Client: The target is an archaeal acylphosphatase: MQIRAIAIVHGKVQGVGFRAATRALALDLGVKGYVENLSDGTVRVVAEAEEDIMENFLKCIEARELFGKNIVSKMDVTRENATGEFNDFSILR

The starting nanobody is: QVQLVESGGGLVQPGGSLRLSCAASRSISSMTTLGWYRQAPGKERESVASHIGRSYKNYADSVKGRFTISRDNAKNTVYLQMNSLKPEDTAVYYCTTFDLRSGAFSWGQGTQVTVSS

Modelled complex:
Amino acid sequence: MQIRAIAIVHGKVQGVGFRAATRALALDLGVKGYVENLSDGTVRVVAEAEEDIMENFLKCIEARELFGKNIVSKMDVTRENATGEFNDFSILR
Amino acid sequence: QVQLVESGGGLVQPGGSLRLSCAASRSISSMTTLGWYRQAPGKERESVASHIGRSYKNYADSVKGRFTISRDNAKNTVYLQMNSLKPEDTAVYYCTTFDLRSGAFSWGQGTQVTVSS
């Protein structure tokens, strides 16, 4: 029912407001977890939500419609059982 | 699918202002993203402004400080206030939203903005 998604987001995703937009979207949809820049230039998103909410969340963060260009070049997503450990959605770094 | 209809475009002199409206066929309070795009002749469609969640707003560098996106949930309407207009702002302007019921973005038909002396 609740799932965890771990997304490694590739593209021009650092320094463009992607993490802030991701958090704003997560709070609006009720998605818990965090987003962080990685040293290799990618962004990691760890999210927990009901499956249908998760699919909408992932579609939105990948979509060019949020920023109007192909910021996200690909997204590597791993799905797991949720642990229920998150109470909010944070930007770690 | 939600239907979106833009209005408020027109011909305006440089330095002028326009306010675009986007009316939605369903409540926008359930729409998590709302955006304005534009497409000039011979160019690709580009993002102008977006409203994500309750209060996060993002703007293209070329319009920062001049354009403001807003929403009025009671009127089911998204606005784009455009001030200090320049000839390079000439384009067809489209609104878009992520429709949670369909799981996809919906687009309006567009409204023409022409900035010319």

Consultant: Every structure and binding outcome here is a computed prediction, not a measurement.

Client: Numbering each chain sequentially, what does T32P in the binder's CDR1 do?

Consultant: Predicted binding is improved, and this mutant becomes the template. Thr32 rests against the target's Leu25 and Leu29 and hydrogen-bonds to Asp28. Proline gives up that bond but keeps both leucines, while binder Tyr37 gains a hydrogen bond to the target's Leu66 backbone. A compact, rigid, nonpolar residue may suit this helix face.

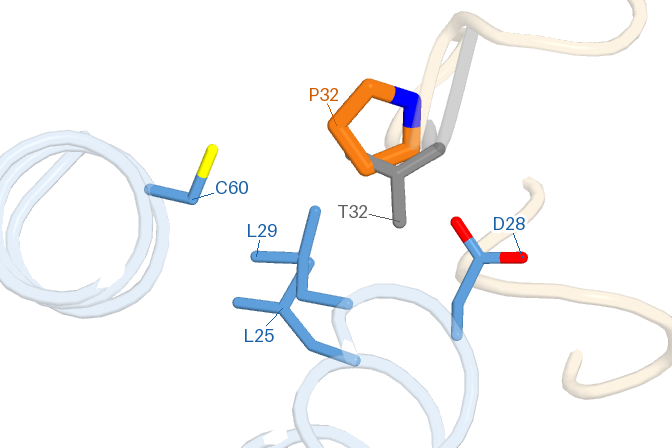
T32P beside target Leu25, Asp28 and Leu29, with the old side chain gray, the new one orange and target residues blue. Dashes in these pictures mark polar contacts in a single prediction; only those that persist from model to model count as bonds in the text.

Client: What about G53K in CDR2?

Consultant: The calculation strongly disfavors it. Gly53 only grazes the target's Ala24 and Asp28, and with lysine no reliable complex is predicted. There may be too little room, despite the opposite charge nearby.

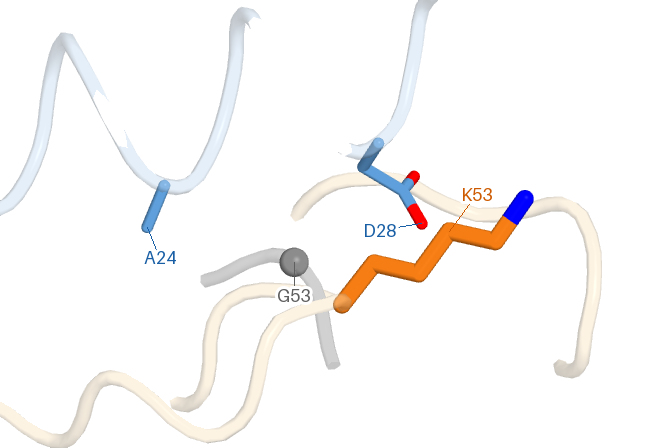
G53K laid onto the template's pose, near target Ala24 and Asp28.

Client: And F105W in CDR3?

Consultant: It underperforms in silico. Either ring lies against the target's Ala63, but neighboring contacts shift. Binder Ala60 and Phe98 gain contacts, while Pro32 loses target Leu29, Thr33 loses Leu66, and Tyr37 loses its bond to the Glu65 backbone. The larger ring perhaps nudges the binder out of position.

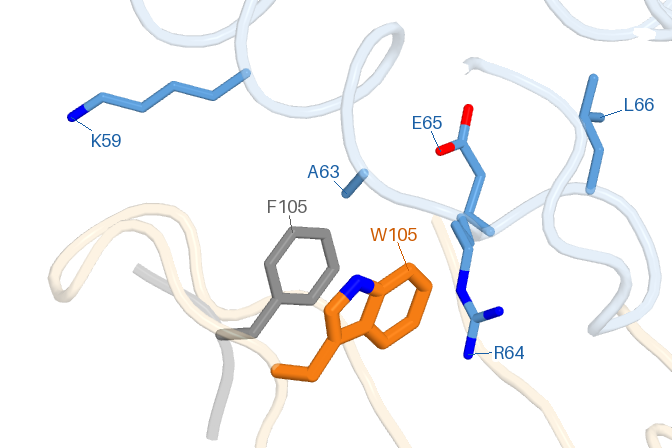
F105W with target Ala63, Arg64 and Glu65.

Client: How does F98E, in the same loop, fare?

Consultant: Predicted binding is sharply reduced. Phe98 covers the target's Asn56, Lys59 and Cys60, whereas the glutamate mutant has no dependable pose. A possible charge pair with Lys59 seems a poor substitute for the ring's broad nonpolar surface.

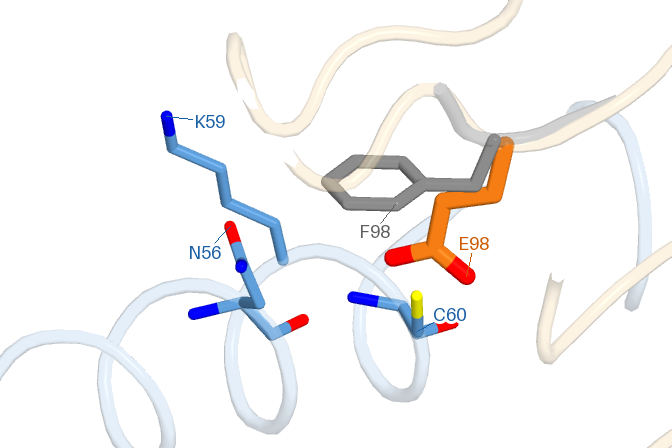
F98E overlaid on the template's pose, by target Asn56, Lys59 and Cys60.

Client: What happens with G53R?

Consultant: This mutant underperforms badly in silico. Glycine's light touch on target Ala24 and Asp28 gives way to a complex that cannot be modelled with confidence. Like lysine, arginine is probably too bulky here.

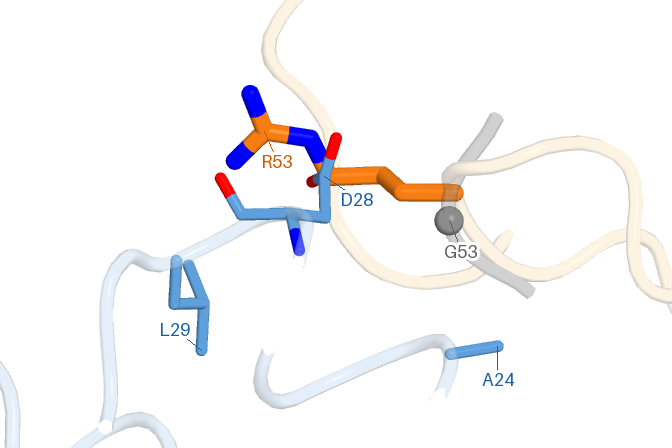
G53R placed on the template's pose, near target Ala24, Asp28 and Leu29.

Client: And Y56V in CDR2?

Consultant: It is disfavored by the calculation. Tyr56 spans the target's Ala20, Ala21 and Ala24 and hydrogen-bonds to the Gly17 backbone. Valine reaches only Ala24, and binder Tyr37 also loses its bond to Leu66. Valine is nonpolar but seems too short to cover this alanine patch.

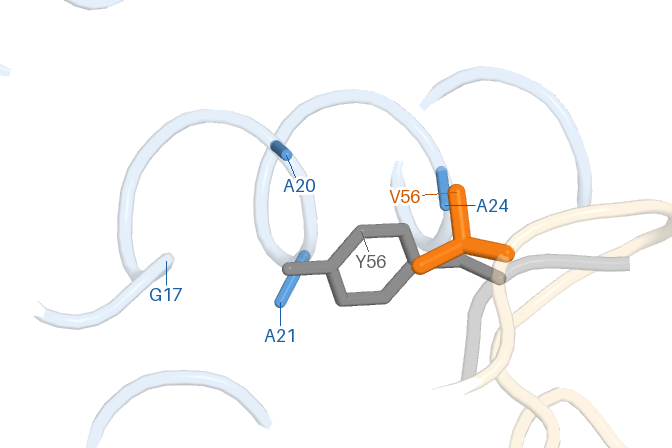
Y56V with target Gly17, Ala20, Ala21 and Ala24.

Client: What does T96H do at the base of CDR3?

Consultant: Predicted binding is essentially unchanged, so the template keeps threonine. Neither side chain holds a steady contact with the target. Binder Thr33 loses Leu66, and Tyr37 loses its bonds to the Glu65 and Leu66 backbone, so those contacts appear dispensable in this mutant.

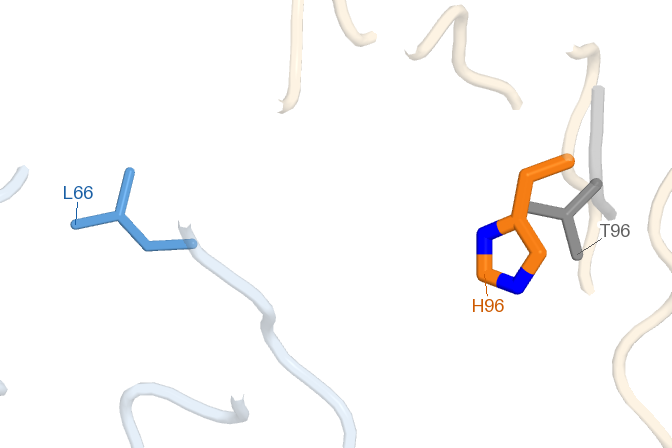
T96H near target Leu66.

Client: How about S50M, at the start of CDR2?

Consultant: The calculation favors it, making it the new template. Ser50 brushes the target's Leu66, and methionine brushes both Glu65 and Leu66. Binder Leu100 gains a backbone hydrogen bond to Asn56, while Tyr37's bond to Leu66 and Gly103's to Lys59 disappear. Methionine may fill space beside the leucine, but these contacts don't clearly explain the gain.

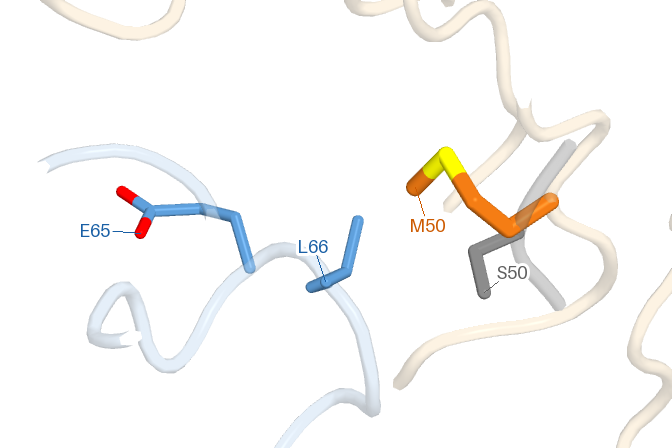
S50M beside target Glu65 and Leu66.

Client: And R54M in that loop?

Consultant: The calculation is about neutral on it, and arginine stays. Arg54 only skims the target's Asp28, and methionine makes no lasting contact. That charge pairing apparently contributes little.

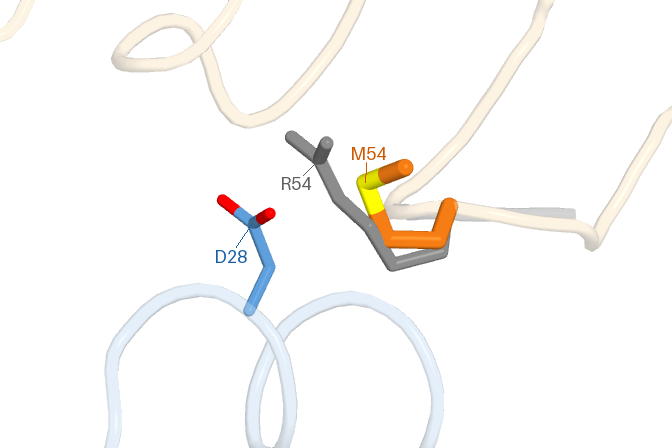
R54M near target Asp28.

Client: What comes of P32K?

Consultant: Predicted binding is greatly reduced. Proline sits on the target's Leu25 and Leu29. Lysine keeps Leu29 and forms a salt bridge with Asp28, but leaves Leu25, and binder Ile52 loses Ala24. The bridge seemingly cannot make up for a poorer fit against the helix.

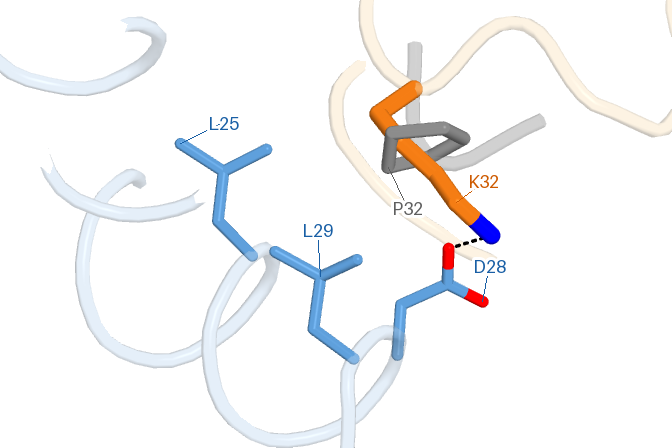
P32K with target Leu25, Asp28 and Leu29.

Client: How does G53S fare?

Consultant: It is heavily disfavored by the calculation. Serine presses on target Ala24 and Asp28, which glycine only grazes, and neighboring binder Ile52 loses Ala24 and Leu25. Even a small side chain may push the loop off the helix, or the loop may need a backbone shape that only glycine adopts easily.

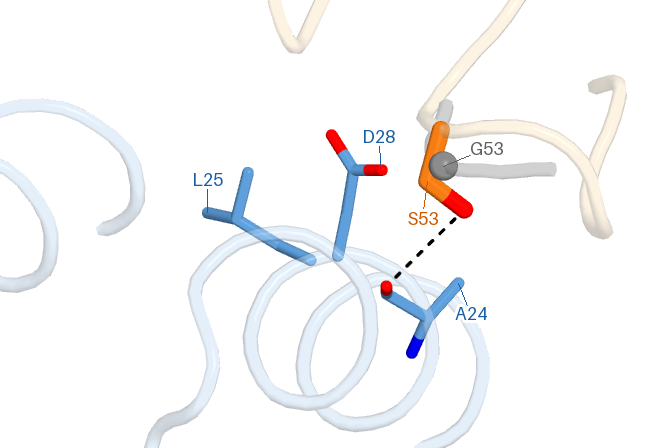
G53S beside target Ala24, Leu25 and Asp28.

Client: And Y56L?

Consultant: It outperforms the template in silico and takes its place. Leucine covers the target's Ala20, Ala21 and Ala24, just as tyrosine does, although binder Ile52 loses Ala24. The contacts alone don't account for the gain, but leucine may nestle better among the methyl groups, with the reach that valine lacks.

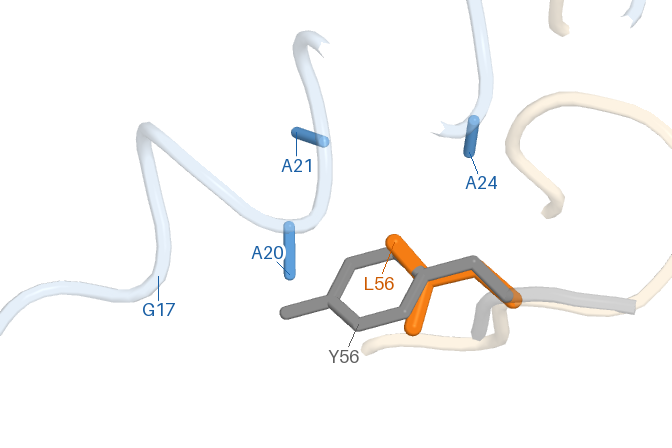
Y56L with target Ala20, Ala21 and Ala24.

Client: What about I52D in CDR2?

Consultant: Predicted binding is steeply reduced. Ile52 bridges the target's Ala21, Leu25 and Leu66, and with aspartate no trustworthy pose emerges. Burying a charge among those nonpolar side chains is likely costly.

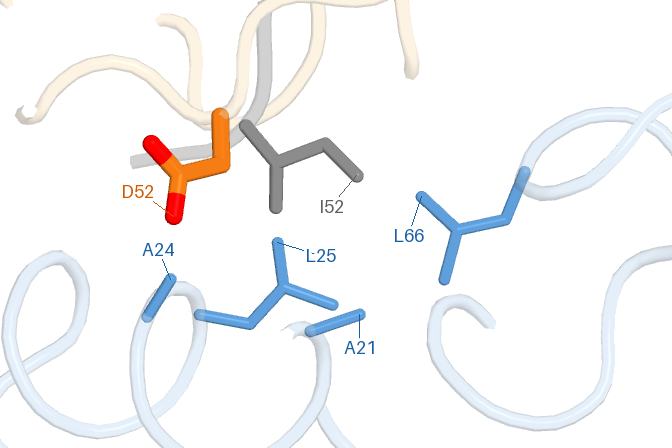
I52D laid onto the template's pose, among target Ala21, Leu25 and Leu66.

Client: What does L56S do?

Consultant: It underperforms by a wide margin in silico. Leucine lies across target Ala20, Ala21 and Ala24, while serine hardly reaches Ala24. Being both short and polar, it presumably leaves the patch uncovered.

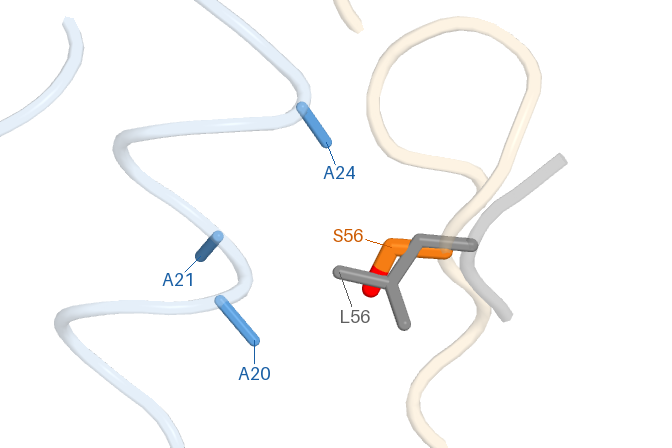
L56S by target Ala20, Ala21 and Ala24.

Client: And P32F?

Consultant: The calculation strongly disfavors this mutant. Proline tucks against the target's Leu29 in the current template, but phenylalanine yields no convincing pose. Taken with lysine, this suggests the position needs a compact residue, and that being nonpolar is not enough.

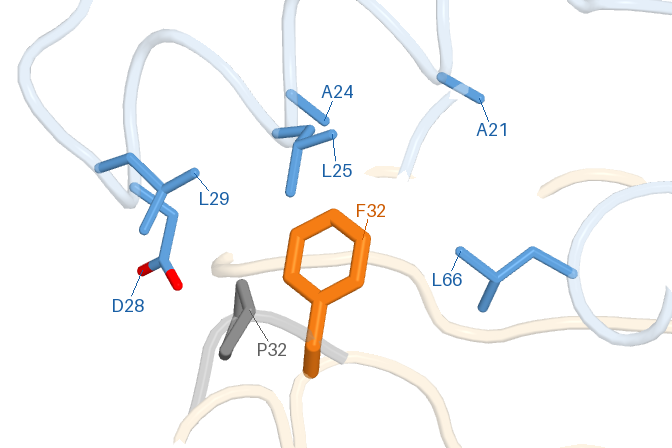
P32F near target Leu25, Asp28 and Leu29.

Client: How about G103N in CDR3?

Consultant: Predicted binding stays about level, and glycine is retained. Gly103 makes only glancing contact with the target's Asn56 and Lys59. Asparagine hydrogen-bonds to the first and leans on the second, but such bonds may gain little where water competes for them.

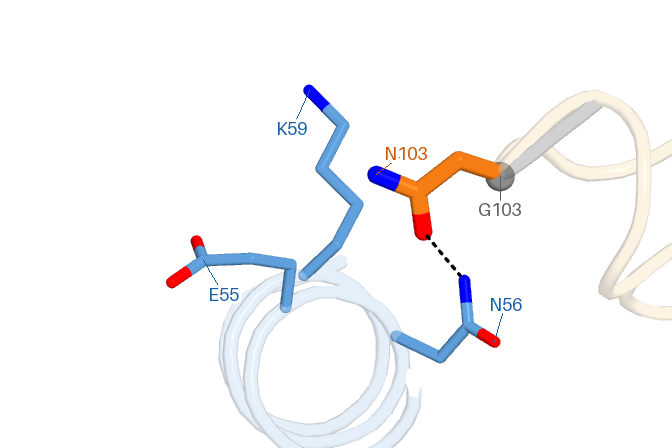
G103N with target Asn56 and Lys59.

Client: And G103K?

Consultant: It performs much like the template in silico and is not carried forward. Where glycine hardly engages, lysine forms a salt bridge with target Asp52, lies against Glu55 and hydrogen-bonds to Asn56. Binder Leu100, however, loses its Leu29 contact and its backbone bond to Asn56, so gains and losses may cancel.

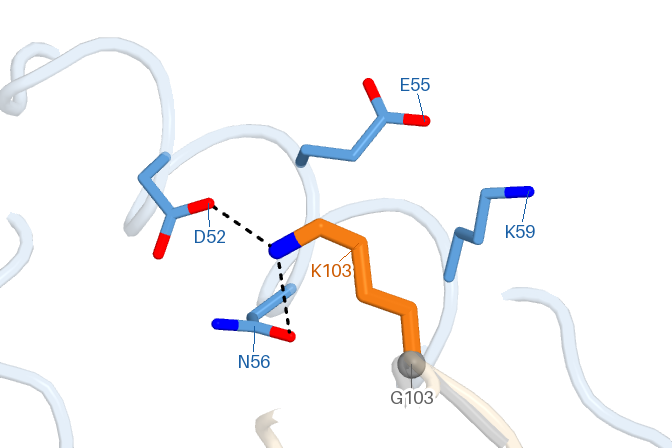
G103K with target Asp52, Glu55 and Asn56.

Client: What happens with F98G?

Consultant: Predicted binding is severely reduced. Without the ring over target Asn56, Lys59 and Cys60, the binder has no reliable placement. Glycine adds no charge, so this result and the glutamate one together point to the lost ring as the likely cause.

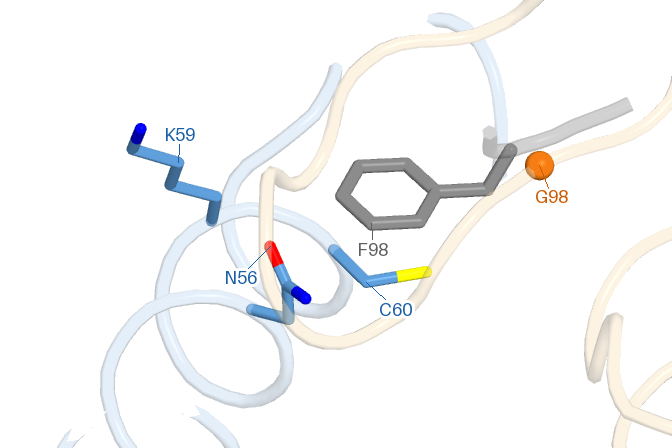
F98G overlaid on the template's pose, by target Asn56, Lys59 and Cys60.

Client: Which design is best overall?

Consultant: The template carrying T32P, S50M and Y56L. It far outperforms the starting nanobody in silico, and its interface is confidently modelled.

Its sequence is: QVQLVESGGGLVQPGGSLRLSCAASRSISSMPTLGWYRQAPGKERESVAMHIGRSLKNYADSVKGRFTISRDNAKNTVYLQMNSLKPEDTAVYYCTTFDLRSGAFSWGQGTQVTVSS

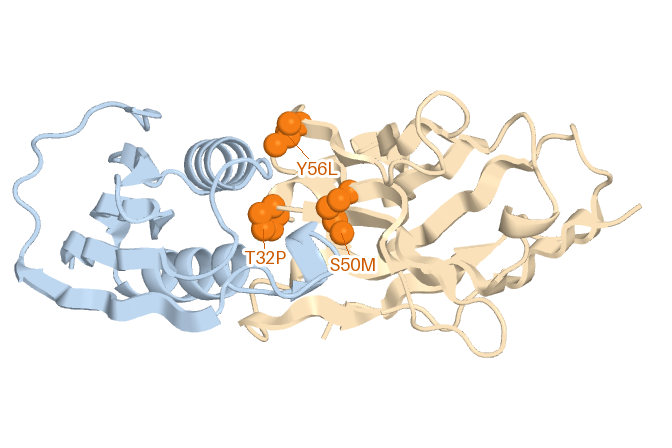
The whole final complex, with the target pale blue, the binder pale orange and the side chains that differ from the start as orange spheres.

Client: So what does this target want from a binder?

Consultant: The predictions favor well-fitted nonpolar side chains against its helices. Binder position 56 does best with leucine across target Ala20, Ala21 and Ala24. Ile52 supplies a hydrophobic link between Ala21, Leu25 and Leu66, and Phe98 a ring over Asn56, Lys59 and Cys60. Compact proline suits position 32 beside Leu29, methionine is preferred to serine at 50, and position 53 should stay glycine.

Around these, binder Phe105 meets target Ala63 and Glu65, and is preferred to tryptophan. Thr33 on Leu66, Leu100 on Leu29 and Asn56, and framework Tyr37 and Trp107 around Glu65 complete the modelled interface, though no mutant tests them directly.

The calculation argues against acidic residues at binder positions 52 and 98, removing the ring at 98, short side chains at 56, and long or bulky ones at 32. Positions 54, 96 and 103 tolerate the mutations tried, and neither new salt bridge, from 32 or 103, brings a predicted gain.